# Nanobody substitutions against an ADF-H domain-containing protein

Target, an ADF-H domain-containing protein: MANAVSGMAVHDECKLKFVELKAKRNYRFIIFKIEDQEVVVERLGNPDETYEEFTESLPANECRYAVYDFDFITDENCQKSKIFFIAWSPDTSKVRSKMVYASSKDRFKRELDGIQVELQATDPSEMSLDIIKGRAL

Starting nanobody (VHH): QVQLVESGGGLVQAGGSLRLSCAASGFTRPIHIMYWYRQAPGKEREWVAAILLDEDLTEYADSVKGRFTISRDNAKNTVYLQMNSLKPEDTAVYYCYVEQGRAYWGQGTQVTVSA

In silico complex, binder last:
């Protein structure tokens, strides 16, 4: 597929850190930013950081992508996890940024093998813990 | 009440054309960007095109570039998607999408392209 026509390039670190999250479970989340015409890693979340600390890490007026490794217990009392992809596009972000993130998302997701659930969020209520739990179960 | 209403879907043979419309109503502030997404059966919803209404700047997914054209009327709250040279893989429900305080999706319009 021709990446020269649409979508930002993806810095190699994005895939490397995602593979570490998936294989080693050594990050709770990764926040990605488009910077200098490519998607880069902005922040790596420690496994002991809370979901609230993750959502507070998302800027109120700028777009981001994120992955979140959500741990939960099933009704059968089994521990499981699901890897969420979150497209953060707050209403107050610049409209050109919204377009760039929308047009770059599919190319970026192709680099991240193993995403199980995708969410689009424009404010924290669209990615509340209740919503995340509902999508995981 | 905020509404996005898509129309113009239908059944068409490969190589044919369709024009979709999205009428936005009930928004109390200017809309600055409008999007088209589509969702084929069994697939995730994917972005198709967007227009920045203040600048008339457009962008397209690689799979539709050169075949689809997003545009708007002078009233600013209706956006069109002209779909030419349609292929069976364009078969999907097409959605209009706006972000203003929260995400708003239309009900979708079915496009079916027969071989």

The site centred on a helical stretch of the target. Its V95, M99 and A102 formed a nonpolar patch, covered by binder residues including H32, I33, Y35, W47 and L52. Polar contacts lay around it: binder E55 paired with target R96, binder E99 with target K98, and the CDR3 backbone hydrogen-bonded to target D91 and E126.

All structures and binding effects described here were predicted by computation, and none was measured. Residues are numbered sequentially along each chain, not by an antibody scheme. Each step was compared with its parent, the best design up to that point.

## Step 1: L52W

Binder L52, in CDR2, rested against target V95, R96 and M99. With tryptophan there, the design ranked far worse and was dropped. It could not be placed reliably on the target. The indole was probably too bulky for a space that leucine already filled.

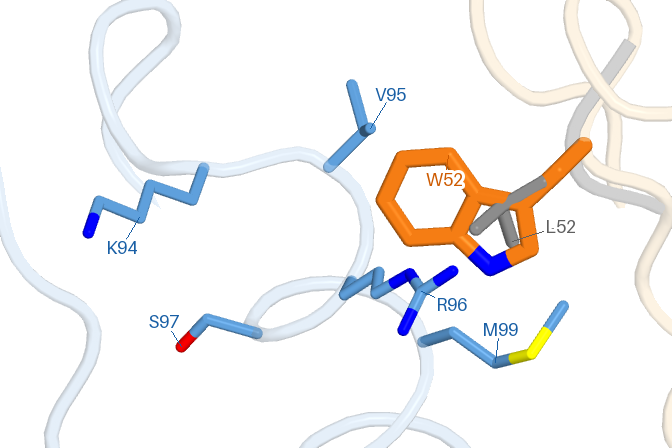
L52W laid onto the parent's pose near target V95, R96 and M99, with the old side chain gray, the new one orange and target residues blue. Each close-up shows one of several predicted models, with close polar atoms joined by dashes; the text follows the consensus of the predictions, so the two can differ.

## Step 2: E99F

In CDR3, binder E99 formed a salt bridge with target K98, hydrogen-bonded to S89 and Q120, and lay against T122. The phenylalanine variant ranked far worse, so the parent stayed. No dependable binding geometry emerged. A nonpolar ring can supply neither the charge pair nor the hydrogen bonds, which likely left this polar site unsatisfied.

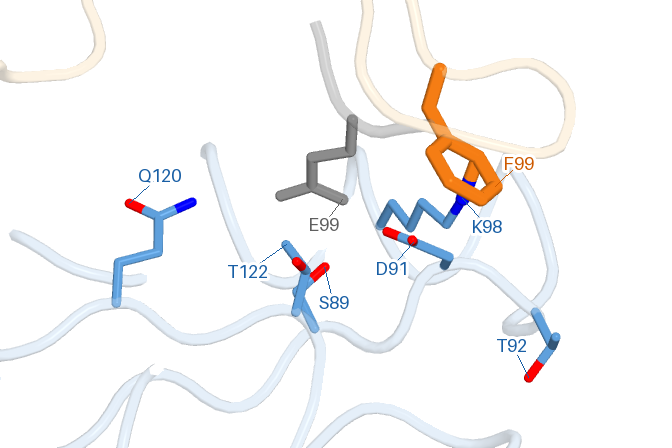
E99F among target S89, K98, Q120 and T122.

## Step 3: L57Y

Binder L57, in CDR2, only grazed target M99. Tyrosine ranked far worse and was discarded. The modelled complex was too uncertain to read. A larger ring may have crowded its surroundings, but the faint original contact does not explain so large a loss.

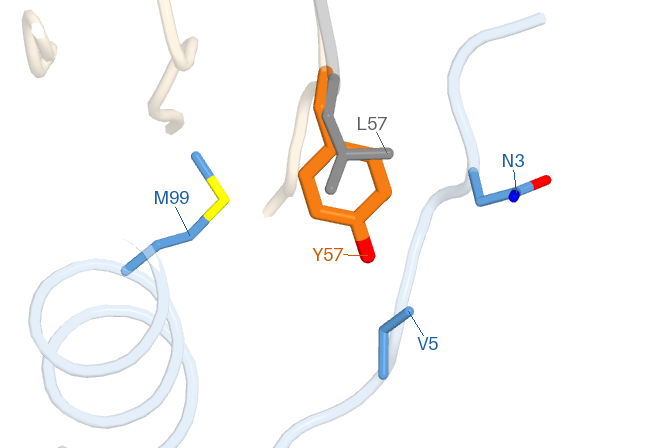
L57Y near target N3, V5 and M99.

## Step 4: R102E

This substitution reversed the charge of binder R102, a CDR3 residue in light contact with target T122 and E126. The result ranked far worse than the parent and was not kept. Its position on the target was unresolved. Repulsion is a plausible cause, since glutamate would have faced the target's acidic D123 and E126.

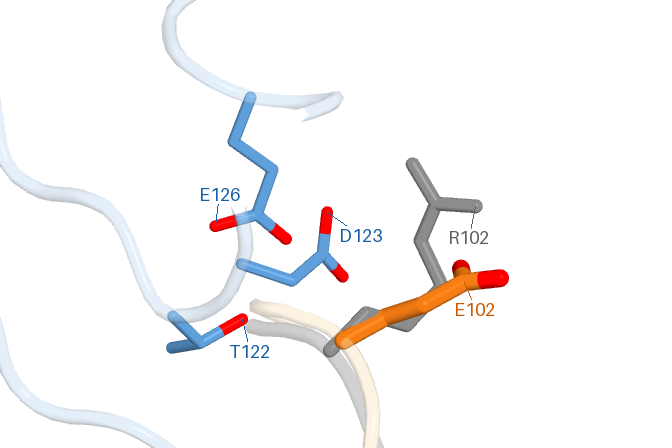
R102E beside target T122, D123 and E126.

## Step 5: E55Q

Glutamine replaced binder E55, the CDR2 partner in a salt bridge with target R96. The design ranked far worse, leaving the parent in place. It had no trustworthy pose. Because glutamine keeps roughly the shape of glutamate, the missing negative charge was the likely cause.

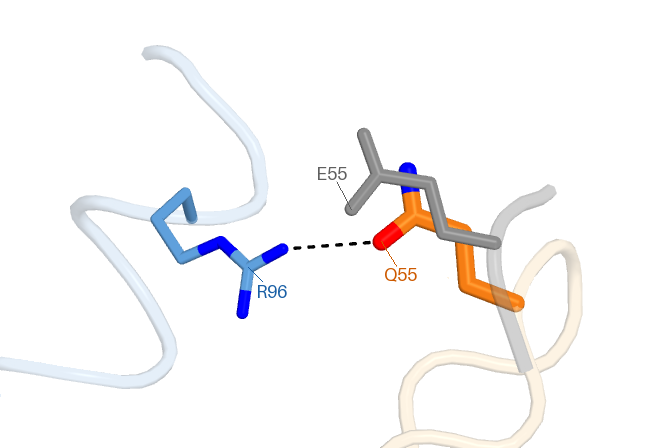
E55Q next to target R96.

## Step 6: G101P

Binder G101, in CDR3, made a backbone hydrogen bond to target D91. Proline ranked better, and this design became the parent.

P101 lost that bond and only brushed target D91 and T122. Elsewhere, binder framework residue Y37 gained a hydrogen bond to target Q120, while binder A50 no longer packed against target M99. Proline restricts backbone motion, so it may have held CDR3 in a favorable shape that outweighed the lost contacts.

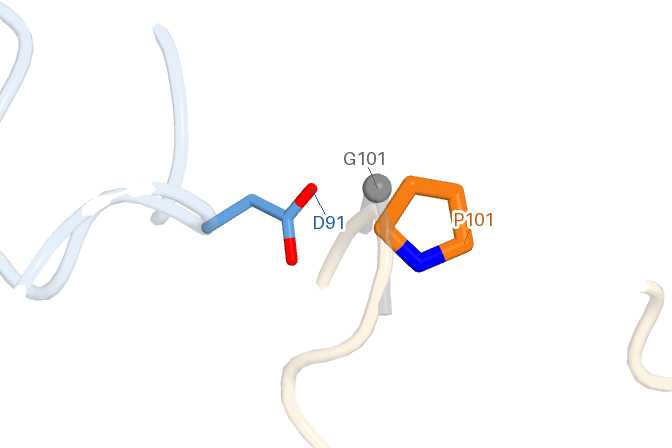
G101P beside target D91.

## Step 7: T58R

Binder T58, in CDR2, had marginal contact with target M99. Arginine left the ranking about the same and was not carried forward. R58 found no lasting partner on the target, which suggests that its long side chain pointed into solvent.

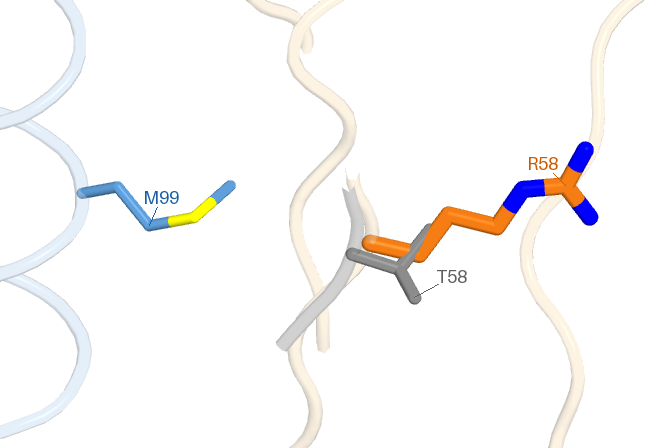
T58R near target M99.

## Step 8: R29S

In the parent, binder R29 of CDR1 formed a salt bridge with target D91. Serine ranked far worse, so arginine stayed. The variant gave no reliable complex. Short and neutral, serine could not replace the charge pair, which probably helped anchor CDR1 to this target loop.

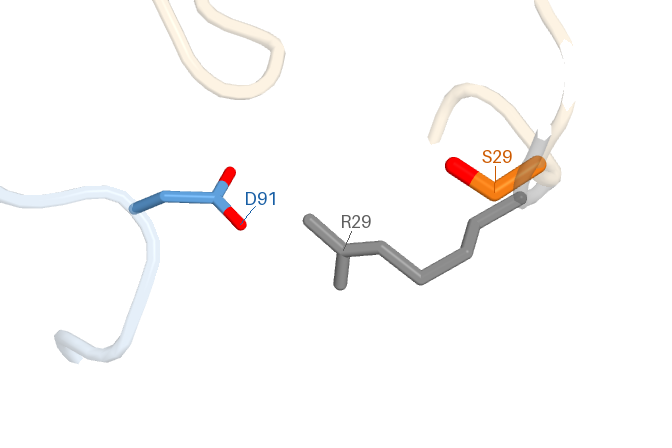
R29S with target D91.

## Step 9: R102Q

Binder R102 by now formed a salt bridge with target E126. Changing it to glutamine produced a design that ranked worse and was set aside.

Q102 merely skimmed target T122, D123, S125 and E126. Binder E44 gained a salt bridge with target R135 and was no longer close to the like-charged E118, and binder P101 settled against target D91. These changes apparently did not repay the lost pairing. Together with R102E, the result pointed to a preference for positive charge here.

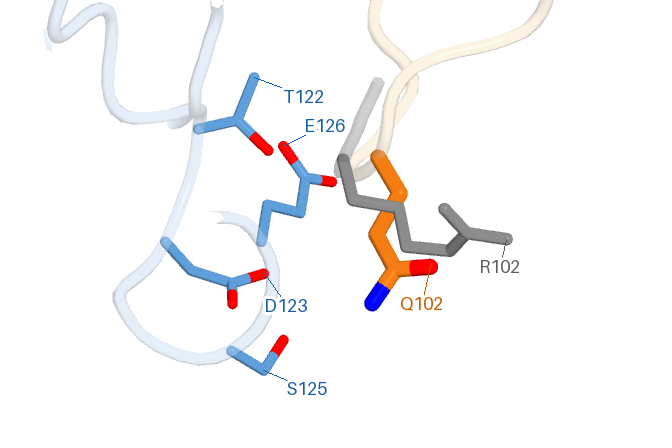
R102Q among target T122, D123, S125 and E126.

## Step 10: Y97M

Binder Y97, in CDR3, hydrogen-bonded to Q120 on a target strand. With methionine, the design ranked far worse and was rejected. No convincing placement was found. Methionine lacks both the hydroxyl and the rigid ring, and either loss could have mattered.

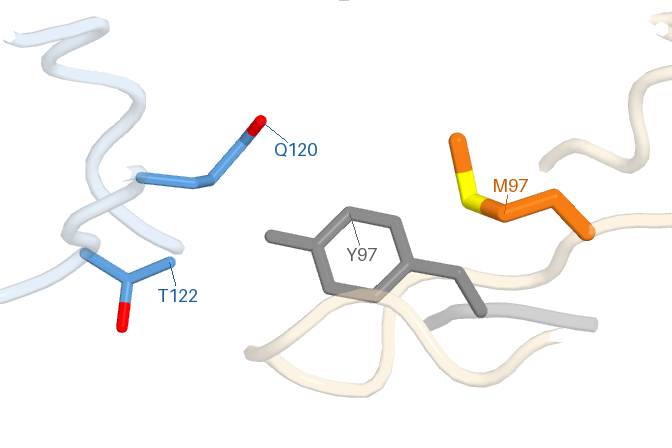
Y97M near target Q120 and T122.

## Step 11: L57G

This substitution removed the side chain of binder L57, which lightly touched target R96 and M99. The variant ranked far worse, and leucine was retained.

G57 kept the same faint contacts. Binder D56 gained a backbone hydrogen bond to target R96, and binder A50 and K65 packed against target M99 and S6, respectively. However, the binder lost hydrogen bonds from Y37 to target Q120 and from E99 to target S89, along with W47's packing against target A102. As tyrosine also fared badly, leucine may have been the size needed to support CDR2 and seat the binder.

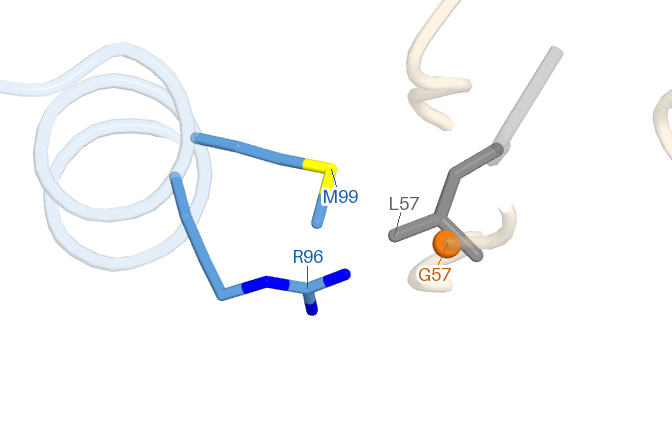
L57G beside target R96 and M99.

## Step 12: E99D

Aspartate shortened binder E99, which in this parent paired with target K98, hydrogen-bonded to S89 and lay against T122. The design ranked better and took over as the parent, with G101P retained.

D99 kept the salt bridge and hydrogen bond, and packed against target K98 instead of T122. The shorter, less flexible acid may have fitted this polar site more neatly while preserving the chemistry that phenylalanine had removed.

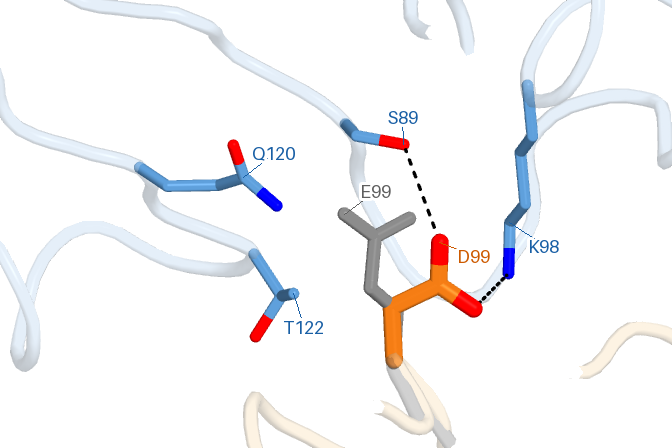
E99D among target S89, K98, Q120 and T122.

## Step 13: Y97I

In the new parent, binder Y97 packed against target Q120. Isoleucine ranked far worse and was not adopted. The prediction left its contacts uncertain. A short, branched side chain probably could not reproduce tyrosine's reach or flat surface.

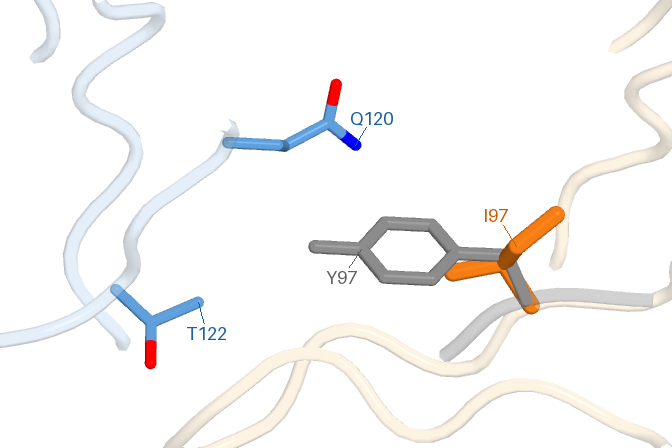
Y97I laid onto the parent's pose near target Q120 and T122.

## Step 14: Y97R

Binder Y97, still resting on target Q120, was changed to arginine. This design ranked far worse, and the parent stood. There was no well-defined pose to inspect. Length and hydrogen-bonding ability were apparently not enough, so the three replacements together suggested a need for tyrosine's aromatic shape.

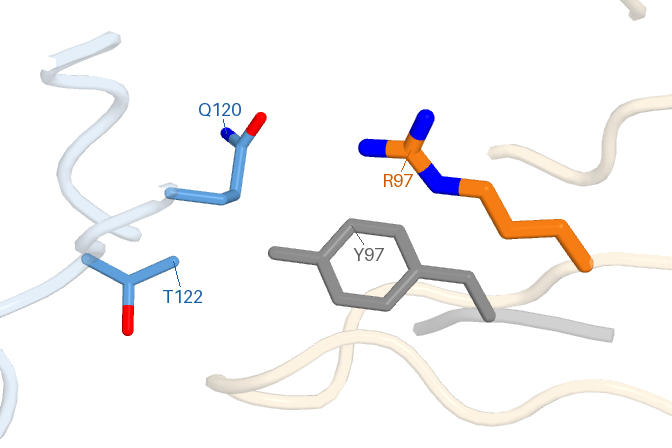
Y97R beside target Q120 and T122.

## Step 15: L53I

Binder L53, in CDR2, had no persistent contact with the target. Isoleucine ranked about level with the parent, which was kept. I53 likewise made no stable contact, although binder D99 lost its hydrogen bond to target S89. A conservative exchange outside the contact surface presumably mattered little.

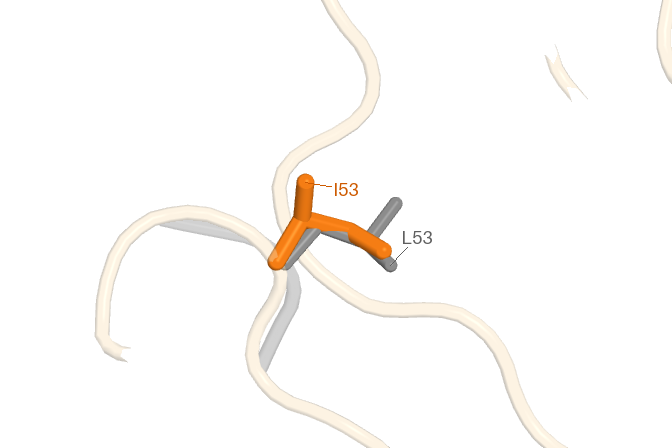
L53I, with no target residue close enough to be drawn.

## The final design

The best design came from step 12 and carried G101P and E99D. It ranked far better than the starting nanobody, and its interface was predicted with moderate confidence.

Final sequence: QVQLVESGGGLVQAGGSLRLSCAASGFTRPIHIMYWYRQAPGKEREWVAAILLDEDLTEYADSVKGRFTISRDNAKNTVYLQMNSLKPEDTAVYYCYVDQPRAYWGQGTQVTVSA

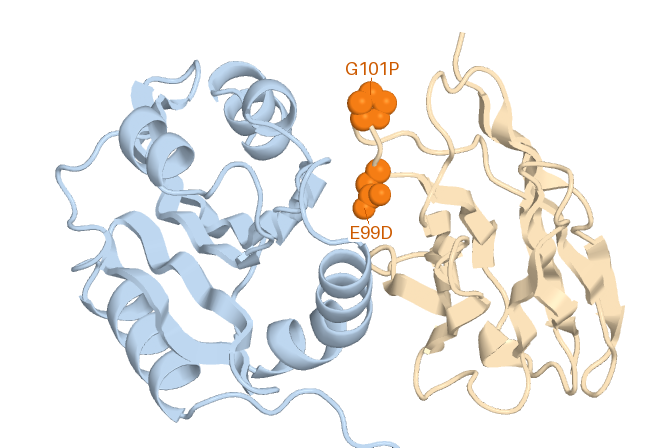
The final complex, with the target pale blue, the binder pale orange and the G101P and E99D side chains as orange spheres.

## What this target wants from a binder

The predictions favored a nonpolar centre, with binder H32, I33, Y35, W47 and L52 covering target V95, M99 and A102. Leucine was preferred over tryptophan at binder position 52, and over both tyrosine and glycine at 57.

Around that centre, they favored complementary charges: binder R29 facing target D91, E55 facing R96, D99 facing K98, and R102 facing E126. In CDR3, the preferred residues were tyrosine at 97 against target Q120, the shorter acid at 99, and proline at 101, probably for loop shape. The substitutions tried at binder positions 53 and 58 made little difference.

For predicted binding, the changes to avoid were neutralizing or reversing those paired charges, putting large rings at binder positions 52, 57 or 99, stripping the side chain from 57, and trading Y97 for a nonaromatic residue.